# A helical minibinder against a DUF1993 family protein

The target, a DUF1993 family protein from Pseudomonadota or possibly one domain of it: MLTACLAPDMFPLATQIRFACVQAQEGVFRLRQEPFPASIGLMLDEGRNAAECPGTIADALSAIAATIAIVEGAAAEAPEIDPTTPIAHQLPQGMVFDLTAEQYVRDWALPQFYFHVMAAYAILRAQGVELGKADYVAHMFAYLRPGAPSSS

The starting binder, 74 residues long: LNLLERFVLIVLALFLQLFRLMEKLRKFDNDKNDGGDDGEEDREELEKYEEKFLQADASYERLRAALKKKSKKK

Here is the predicted structure of the unmutated complex.
């Protein structure tokens, strides 16, 4: 299951989980204007090698838990960042996107994070795990009107 | 909420749910694999993560509450 792919040229479940973790961590360090810790690179390498070395489900849970701890810590000490702050987002191939902090989150960090989480959900569903769209829209409950019925 | 807090709110919400989905995957896998000694070890591993899960859920609710305060401050 951890090596399952949606298509032969797409990353497996074990990679999608780790890449979602990497995107979440990069987002918080970029918005804090701090250098990426070495642990991000290590997790990225784990994701790249996961087709051959997927690890266990416990390893995937550990990656998620470690990322939650980092993201939670970043929120507790979150400095205010001006949404217009320039961010130069550099890709490995040498392309550079010049963004504001708001554009970085809206157009890169969140879409990349959603992409990998969605890919993981789709792989799990295709492998027969019982899940529905409600499992993917958990963040929307932050906007739930008090007392409104929860229906799918 | 500032920009970082809004990003973190979404990340925490989806990762808490992804954690639950991975627990379902483990349970699904155990049902296919006879569920022997792995059941007890899986329980201990899940208990280890339970504290982190509770802390993350509390952080999510704190950010959610702050979001509602900001909306009312108009």
């Amino acid at each position: 299951m951890l090596t399952a792919c949606l298509a032969p040229d797409m990353f497996p479940l074990a990679t999608q989980i780790r890449f979602a973790c990497v995107q979440a961590q990069e987002g918080v360090f970029r918005l804090r204007q701090e250098p990426f810790p070495a642990s991000i690179g290590l997790m990225l390498d784990e994701g790249r090698n996961a087709a051959e070395c997927p690890g266990t489900i416990a390893d995937a849970l550990s990656a998620i838990a470690a990322t939650i701890a980092i993201v939670e810590g970043a929120a507790a000490e979150a400095p205010e960042i001006d949404p217009t702050t320039p961010i130069a987002h550099q890709l490995p191939q040498g392309m550079v996107f010049d963004l504001t902090a708001e554009q970085y989150v809206r157009d890169w960090a969140l879409p990349q994070f959603y992409f990998h989480v969605m890919a993981a959900y789709a792989i799990l569903r295709a492998q027969g795990v019982e899940l529905g769209k409600a499992d993917y829209v958990a963040h929307m409950f932050a906007y739930l009107r008090p007392g409104a019925p929860s229906s799918s | 909420l500032n920009l970082l807090e809004r990003f973190v709110l979404i990340v925490l919400a989806l990762f808490l749910q992804l954690f639950r989905l991975m627990e379902k995957l483990r349970k699904f896998d155990n049902d296919k694999n006879d569920g022997g000694d792995d059941g007890e070890e899986d329980r201990e591993e899940l208990e280890k993560y339970e504290e982190k899960f509770l802390q993350a859920d509390a952080s999510y609710e704190r950010l959610r509450a702050a979001l509602k305060k900001k909306s009312k401050k108009k």

The site is largely helical and hydrophobic. The binder's first helix runs from target Leu31 and Val105, past Val71 and Phe113, to Ile57 and Leu124, with target Asp135 and His139 along one flank. Its second helix touches the margins. All structures and binding outcomes here are computed rather than measured. Each step is compared with the working design, the best so far.

## The second helix

The first step is Arg64Lys. Binder Arg64 lies against target Phe141 and Ala142 and hydrogen-bonds to the Phe141 backbone. Taken on its own, the replacement appears neutral for predicted binding. Lysine keeps only Ala142, so the hydrogen bond seems dispensable. Arg64 stays.

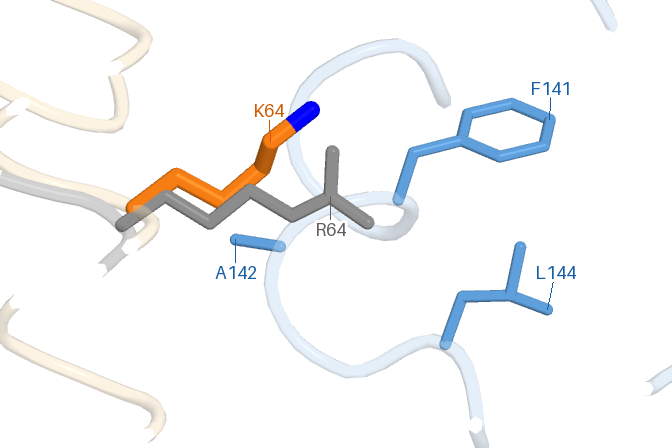
Arg64Lys beside target Phe141, Ala142 and Leu144, with the old side chain gray, the new one orange and the target blue. In every panel, a dashed line is a polar contact in that particular model; a bond that most other predictions lack is treated as absent in the text.

Leu67Met alters a binder residue resting on target Ala142 and Tyr143. The variant is predicted to be on par with the working design. Methionine finds no steady contact, suggesting that this margin contributes little, and Leu67 is retained.

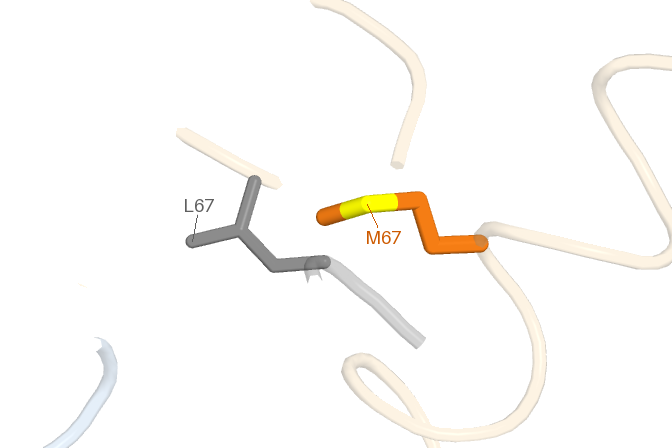
Leu67Met, with the earlier binder superimposed on the new pose and no target residue near enough to draw.

## Along the first helix

Leu21Val shortens a binder side chain that meets target Tyr121 and Leu131. This binder matches the working design in modelled binding. Valine reaches only Leu131, so losing Tyr121 is evidently tolerable, but the replacement is not adopted.

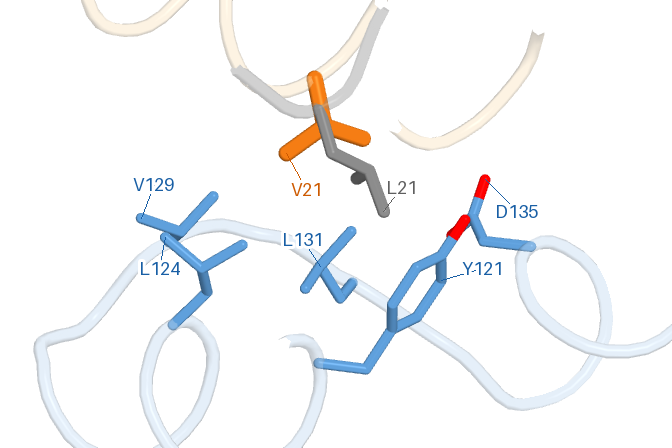
Leu21Val among target Tyr121, Leu124, Val129, Leu131 and Asp135.

The next step combines Val11Met, Leu12Glu and Leu25Ser. Binder Val11 sits against target Ala24, Val71 and Phe113; Leu12 touches target Val71; and Leu25 meets target Met1, Ile57, Leu124 and Val129. The combination is predicted to lower affinity and is dropped. No reliable binding pose emerges, so there are no new contacts to read. Crowding at 11, charge at 12 or lost hydrophobic surface at 25 could each contribute.

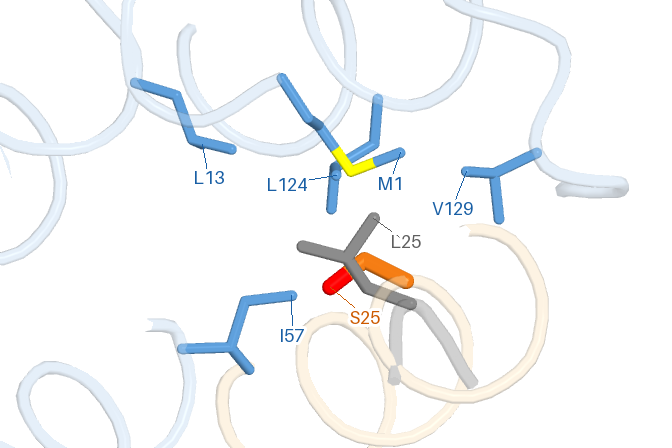
Leu25Ser with target Met1, Leu13, Ile57, Leu124 and Val129.

Leu4Val trims a binder residue lying against target Val28, Leu31, Arg32 and Ala78. By itself, it appears to leave predicted binding unchanged. Valine keeps Leu31 and picks up Pro79, which suggests an undemanding spot. Leu4 remains.

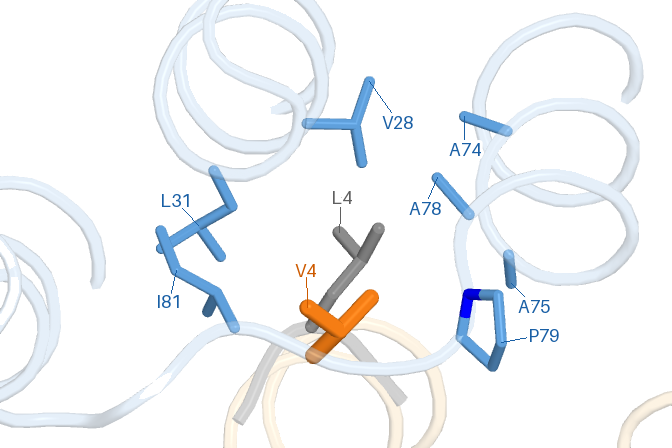
Leu4Val near target Val28, Leu31, Ala78 and Pro79.

Just before the helix, Asn2Val replaces a binder residue that only grazes target Ala78, Pro79 and Glu80. The variant is expected to bind about as well as the working design. Valine makes no lasting contact, probably leaving its hydrophobic surface unused, and Asn2 stays.

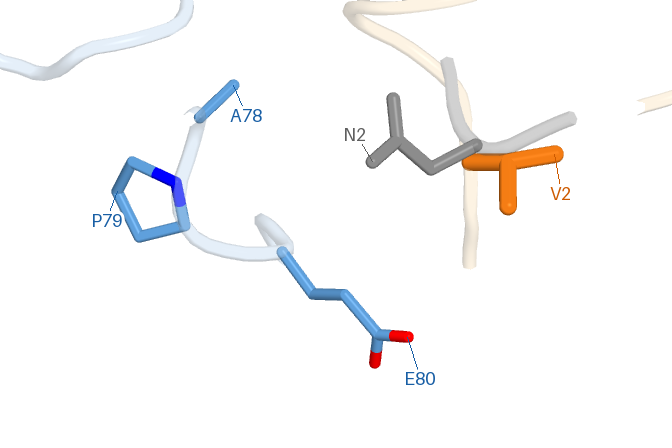
Asn2Val beside target Ala78, Pro79 and Glu80.

## The middle of the site

Phe15Leu and Gln17Asn come together. Binder Phe15 spreads across target Ala20, Cys21, Ala24, Ile64, Thr67, Ile68 and Phe113, while Gln17 hydrogen-bonds to target Asp135. This binder outperforms the working design in the prediction, and both replacements carry forward. Leu15 keeps Thr67, Ile68 and Phe113. Asn17 trades Asp135 for hydrogen bonds to target His139 and the Tyr136 backbone. The shorter amide may suit this polar flank, or the smaller leucine may let the helix settle; the step cannot separate them.

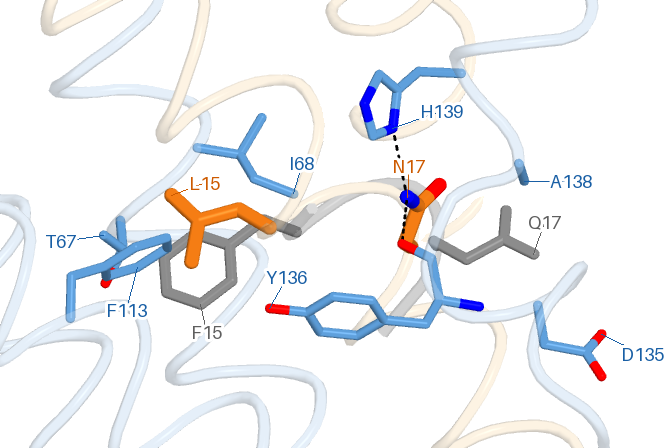
Phe15Leu and Gln17Asn with target Thr67, Ile68, Phe113, Asp135, Tyr136 and His139.

Leu14Thr, Glu23Leu and Tyr49Asn follow as a group. Binder Leu14 contacts target Phe113, Tyr114 and Tyr136, and Glu23 skims target Leu61. Tyr49, on the binder's second helix, lies against target Ser62 and Ala65 and hydrogen-bonds to the serine. The variant is predicted to enhance affinity and becomes the working design. Thr14 touches Phe113, Tyr114 and Val117, while Leu23 and Asn49 both meet Leu61. Leucine is a more natural neighbour for Leu61 than a carboxylate, though no single replacement can take the credit.

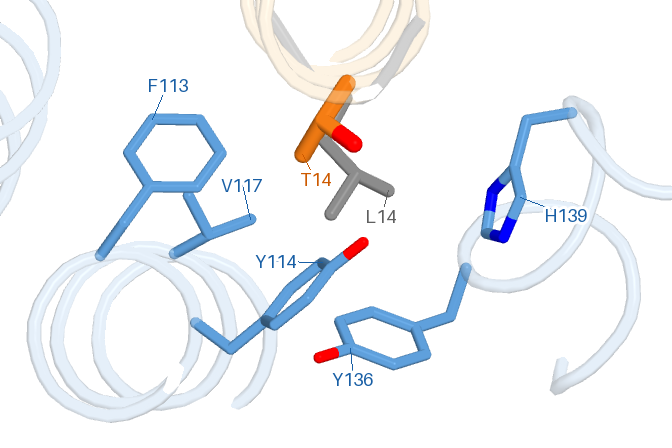
Leu14Thr among target Phe113, Tyr114, Val117, Tyr136 and His139.

Leu15Ser and Leu25Ala shrink binder residues that contact, respectively, target Thr67, Ile68 and Phe113, and target Met1, Ile57 and Leu124. Together they appear neutral for modelled binding and are not kept. Ser15 retains only Ile68, and Ala25 only Leu124. Binder Met22 and Lys24 gain contacts with target Leu124 and Leu131, which may compensate. Bulk at 15 and 25 seems less necessary than the packing would suggest.

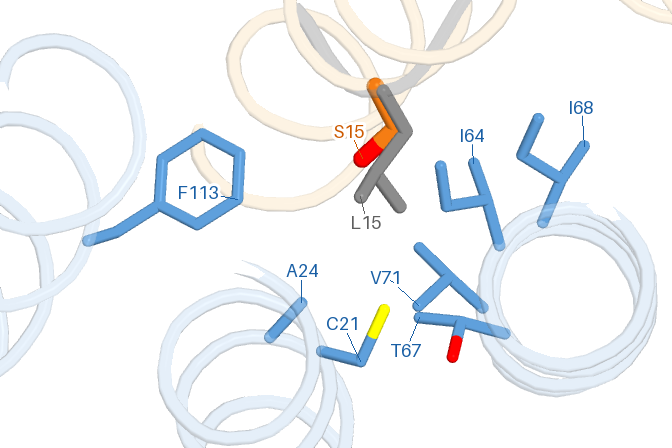
Leu15Ser facing target Ala24, Ile64, Thr67, Ile68 and Phe113.

## Edges and flanking patches

Ser59Asn changes a second-helix binder residue that hydrogen-bonds to target Glu72. Predicted binding is level with that of the working design. Asparagine only brushes Glu72, so this bond probably adds little. Ser59 is retained.

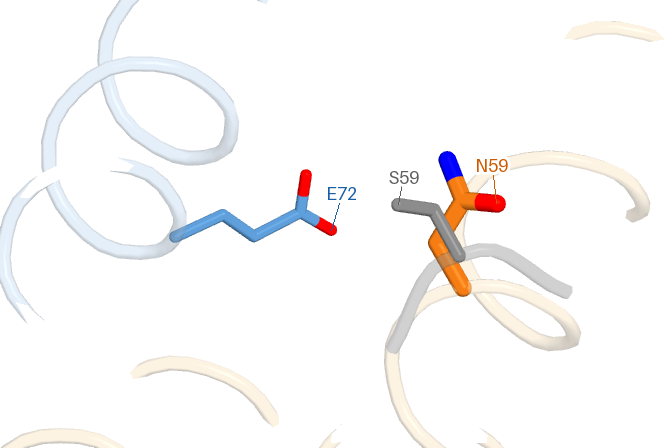
Ser59Asn next to target Glu72.

Leu21Trp puts a large ring where the binder's leucine now touches target Tyr121, Leu131 and Asp135. This binder matches the working design in computed binding. Tryptophan adds target Val117, Leu124 and Tyr136, plus a hydrogen bond to the Asp135 backbone. The patch evidently has room, but the extra contact brings no apparent benefit, and the replacement is set aside.

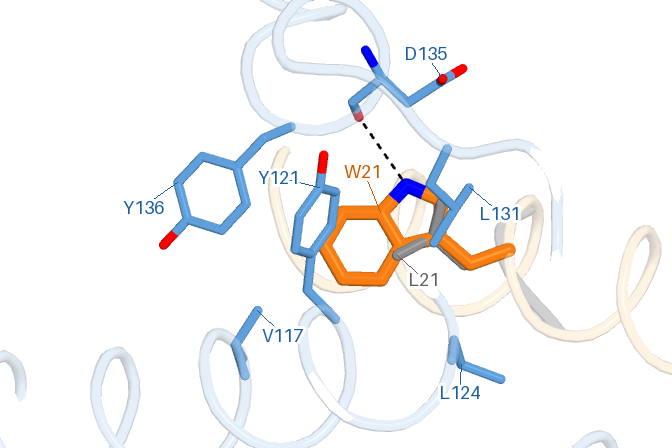
Leu21Trp with target Val117, Tyr121, Leu124, Leu131, Asp135 and Tyr136.

Arg26Leu replaces a binder residue that leans on target Ile57. Alone, it is predicted to enhance affinity, and it joins the working design. Leucine has the same partner, while binder Phe7 and Lys24 gain contacts with target Ala24 and Leu131. A compact, uncharged side chain plausibly covers an isoleucine better than a long, mobile arginine does.

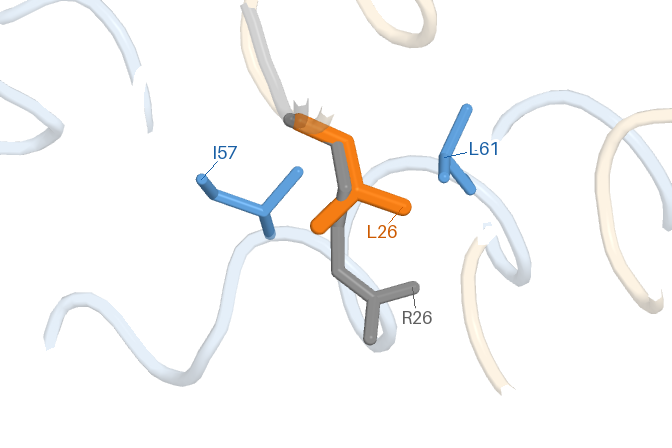
Arg26Leu beside target Ile57 and Leu61.

Leu4Phe enlarges the binder residue resting on target Val28, Leu31 and Ala78. It appears to make no difference to predicted binding. The ring also reaches target Arg32, Ala74, Ala75 and Pro79, but neighbouring binder residues Leu3 and Phe7 lose touch with target Leu31 and Ala24. As with valine, size seems to matter little here, and Leu4 stays.

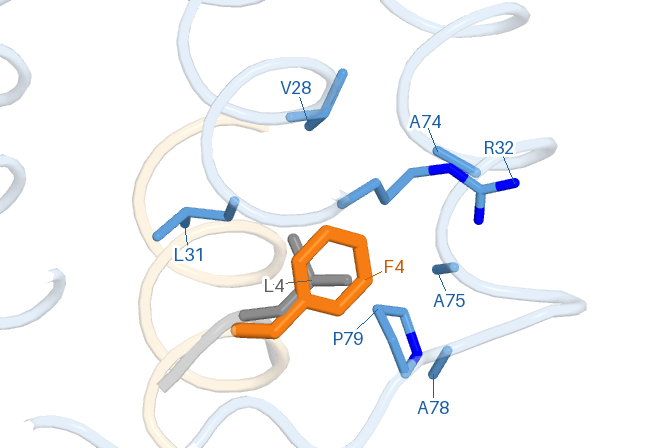
Leu4Phe among target Val28, Leu31, Arg32, Ala74, Ala75, Ala78 and Pro79.

## The first helix's contact face

Leu18Glu, Leu23Asp and Lys24His arrive in one step. Binder Leu18 and Leu23 lie against target Ile64 and Leu61, respectively. Binder Lys24 touches target Leu131, hydrogen-bonds to the Glu130 backbone and forms a salt bridge with Asp135. The variant is expected to bind far more weakly than the working design and is discarded. Glu18 only grazes Ile64 and Val117, Asp23 hardly reaches Leu61, and His24 has no stable partner. Carboxylates are costly to desolvate against hydrocarbon, and the salt bridge is gone, so any of these changes may share the blame.

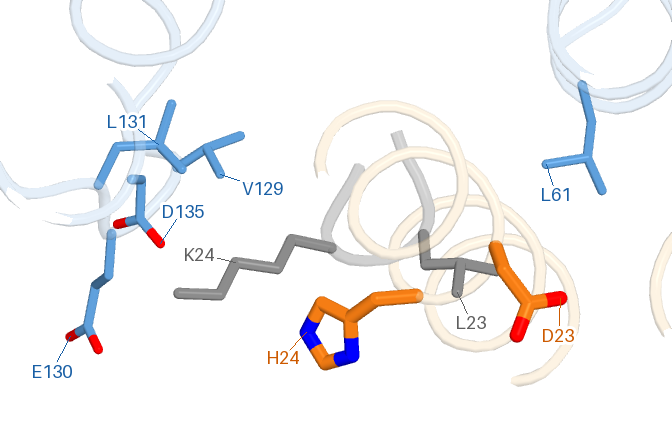
Lys24His and Leu23Asp with target Leu61, Val129, Glu130, Leu131 and Asp135.

Leu21Met returns to the binder leucine that at this point meets target Tyr121, Leu124, Leu131 and Asp135. This binder surpasses the working design in the prediction, and the replacement is adopted. Methionine keeps those partners except Leu124 and gains none, so the contacts do not explain the result. Its flexible, unbranched chain may fit in a way that valine, leucine and tryptophan cannot, although valine and tryptophan were tried in earlier backgrounds.

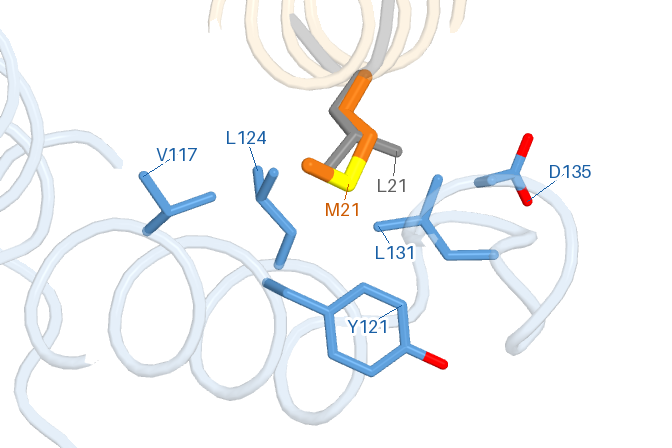
Leu21Met among target Val117, Tyr121, Leu124, Leu131 and Asp135.

Leu12His alters a binder residue lying across target Ile68, Val71 and Glu72. The variant is predicted to lower affinity, so Leu12 stays. Histidine keeps Ile68 and Glu72 but loses Val71. A polar ring probably covers this aliphatic patch less well, which also fits the earlier setback involving Leu12Glu.

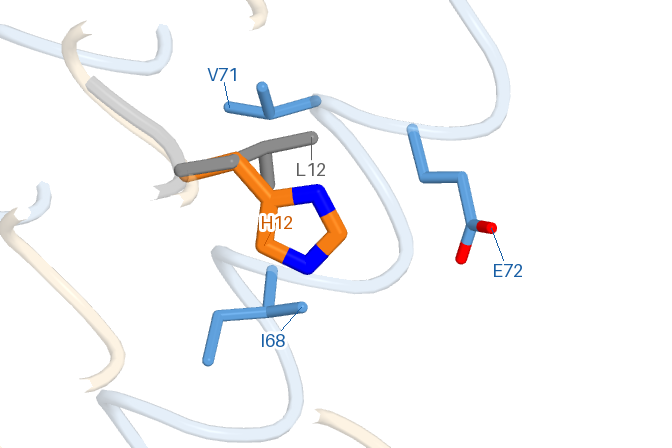
Leu12His against target Ile68, Val71 and Glu72.

## What this target wants from a binder

The best design carries Leu14Thr, Phe15Leu, Gln17Asn, Leu21Met, Glu23Leu, Arg26Leu and Tyr49Asn. It is predicted to bind far better than the starting binder, with a confidently modelled interface.

Its sequence: LNLLERFVLIVLATLLNLFRMMLKLLKFDNDKNDGGDDGEEDREELEKNEEKFLQADASYERLRAALKKKSKKK

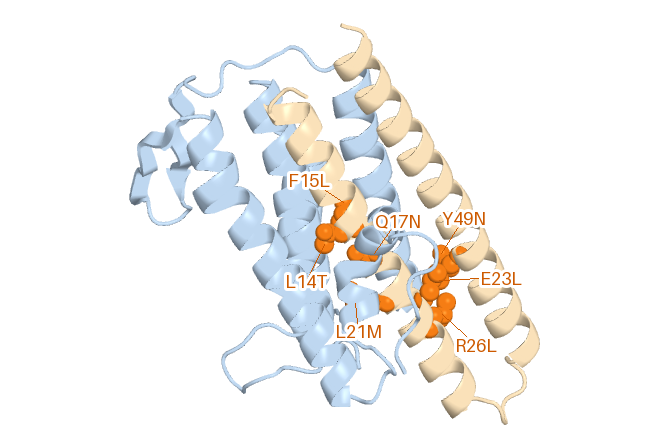
The final complex, with the target pale blue, the binder pale orange and side chains that differ from the start as orange spheres.

The predictions favor a long helix with a mostly hydrophobic face. At one end, binder Leu3 and Phe7 cover the region around target Leu31 and Val105; further along, binder Phe19 and Met22 cover target Leu61 and Ile64. None of these binder residues was varied, so their importance is inferred from contacts. The clearest preferences, each isolated by a single replacement, are for leucine at binder position 12 against target Ile68 and Val71, methionine at 21 against target Tyr121 and Leu131, and leucine at 26 against target Ile57.

Grouped replacements lend more tentative support to binder Val11, Thr14, Leu15, Leu18, Leu23 and Asn49. On the polar flank, they favor a short amide at binder position 17 for target His139 and the Tyr136 backbone, and a lysine at 24 for target Asp135.

The predictions argue against histidine at binder position 12 and, less certainly, against acidic residues at 12, 18 and 23. Extra bulk at 4 or 21 brings no computed gain, and positions 2, 59, 64 and 67 seem indifferent to the changes tried. Matching each side chain to its patch appears to matter more than simply touching more of the target.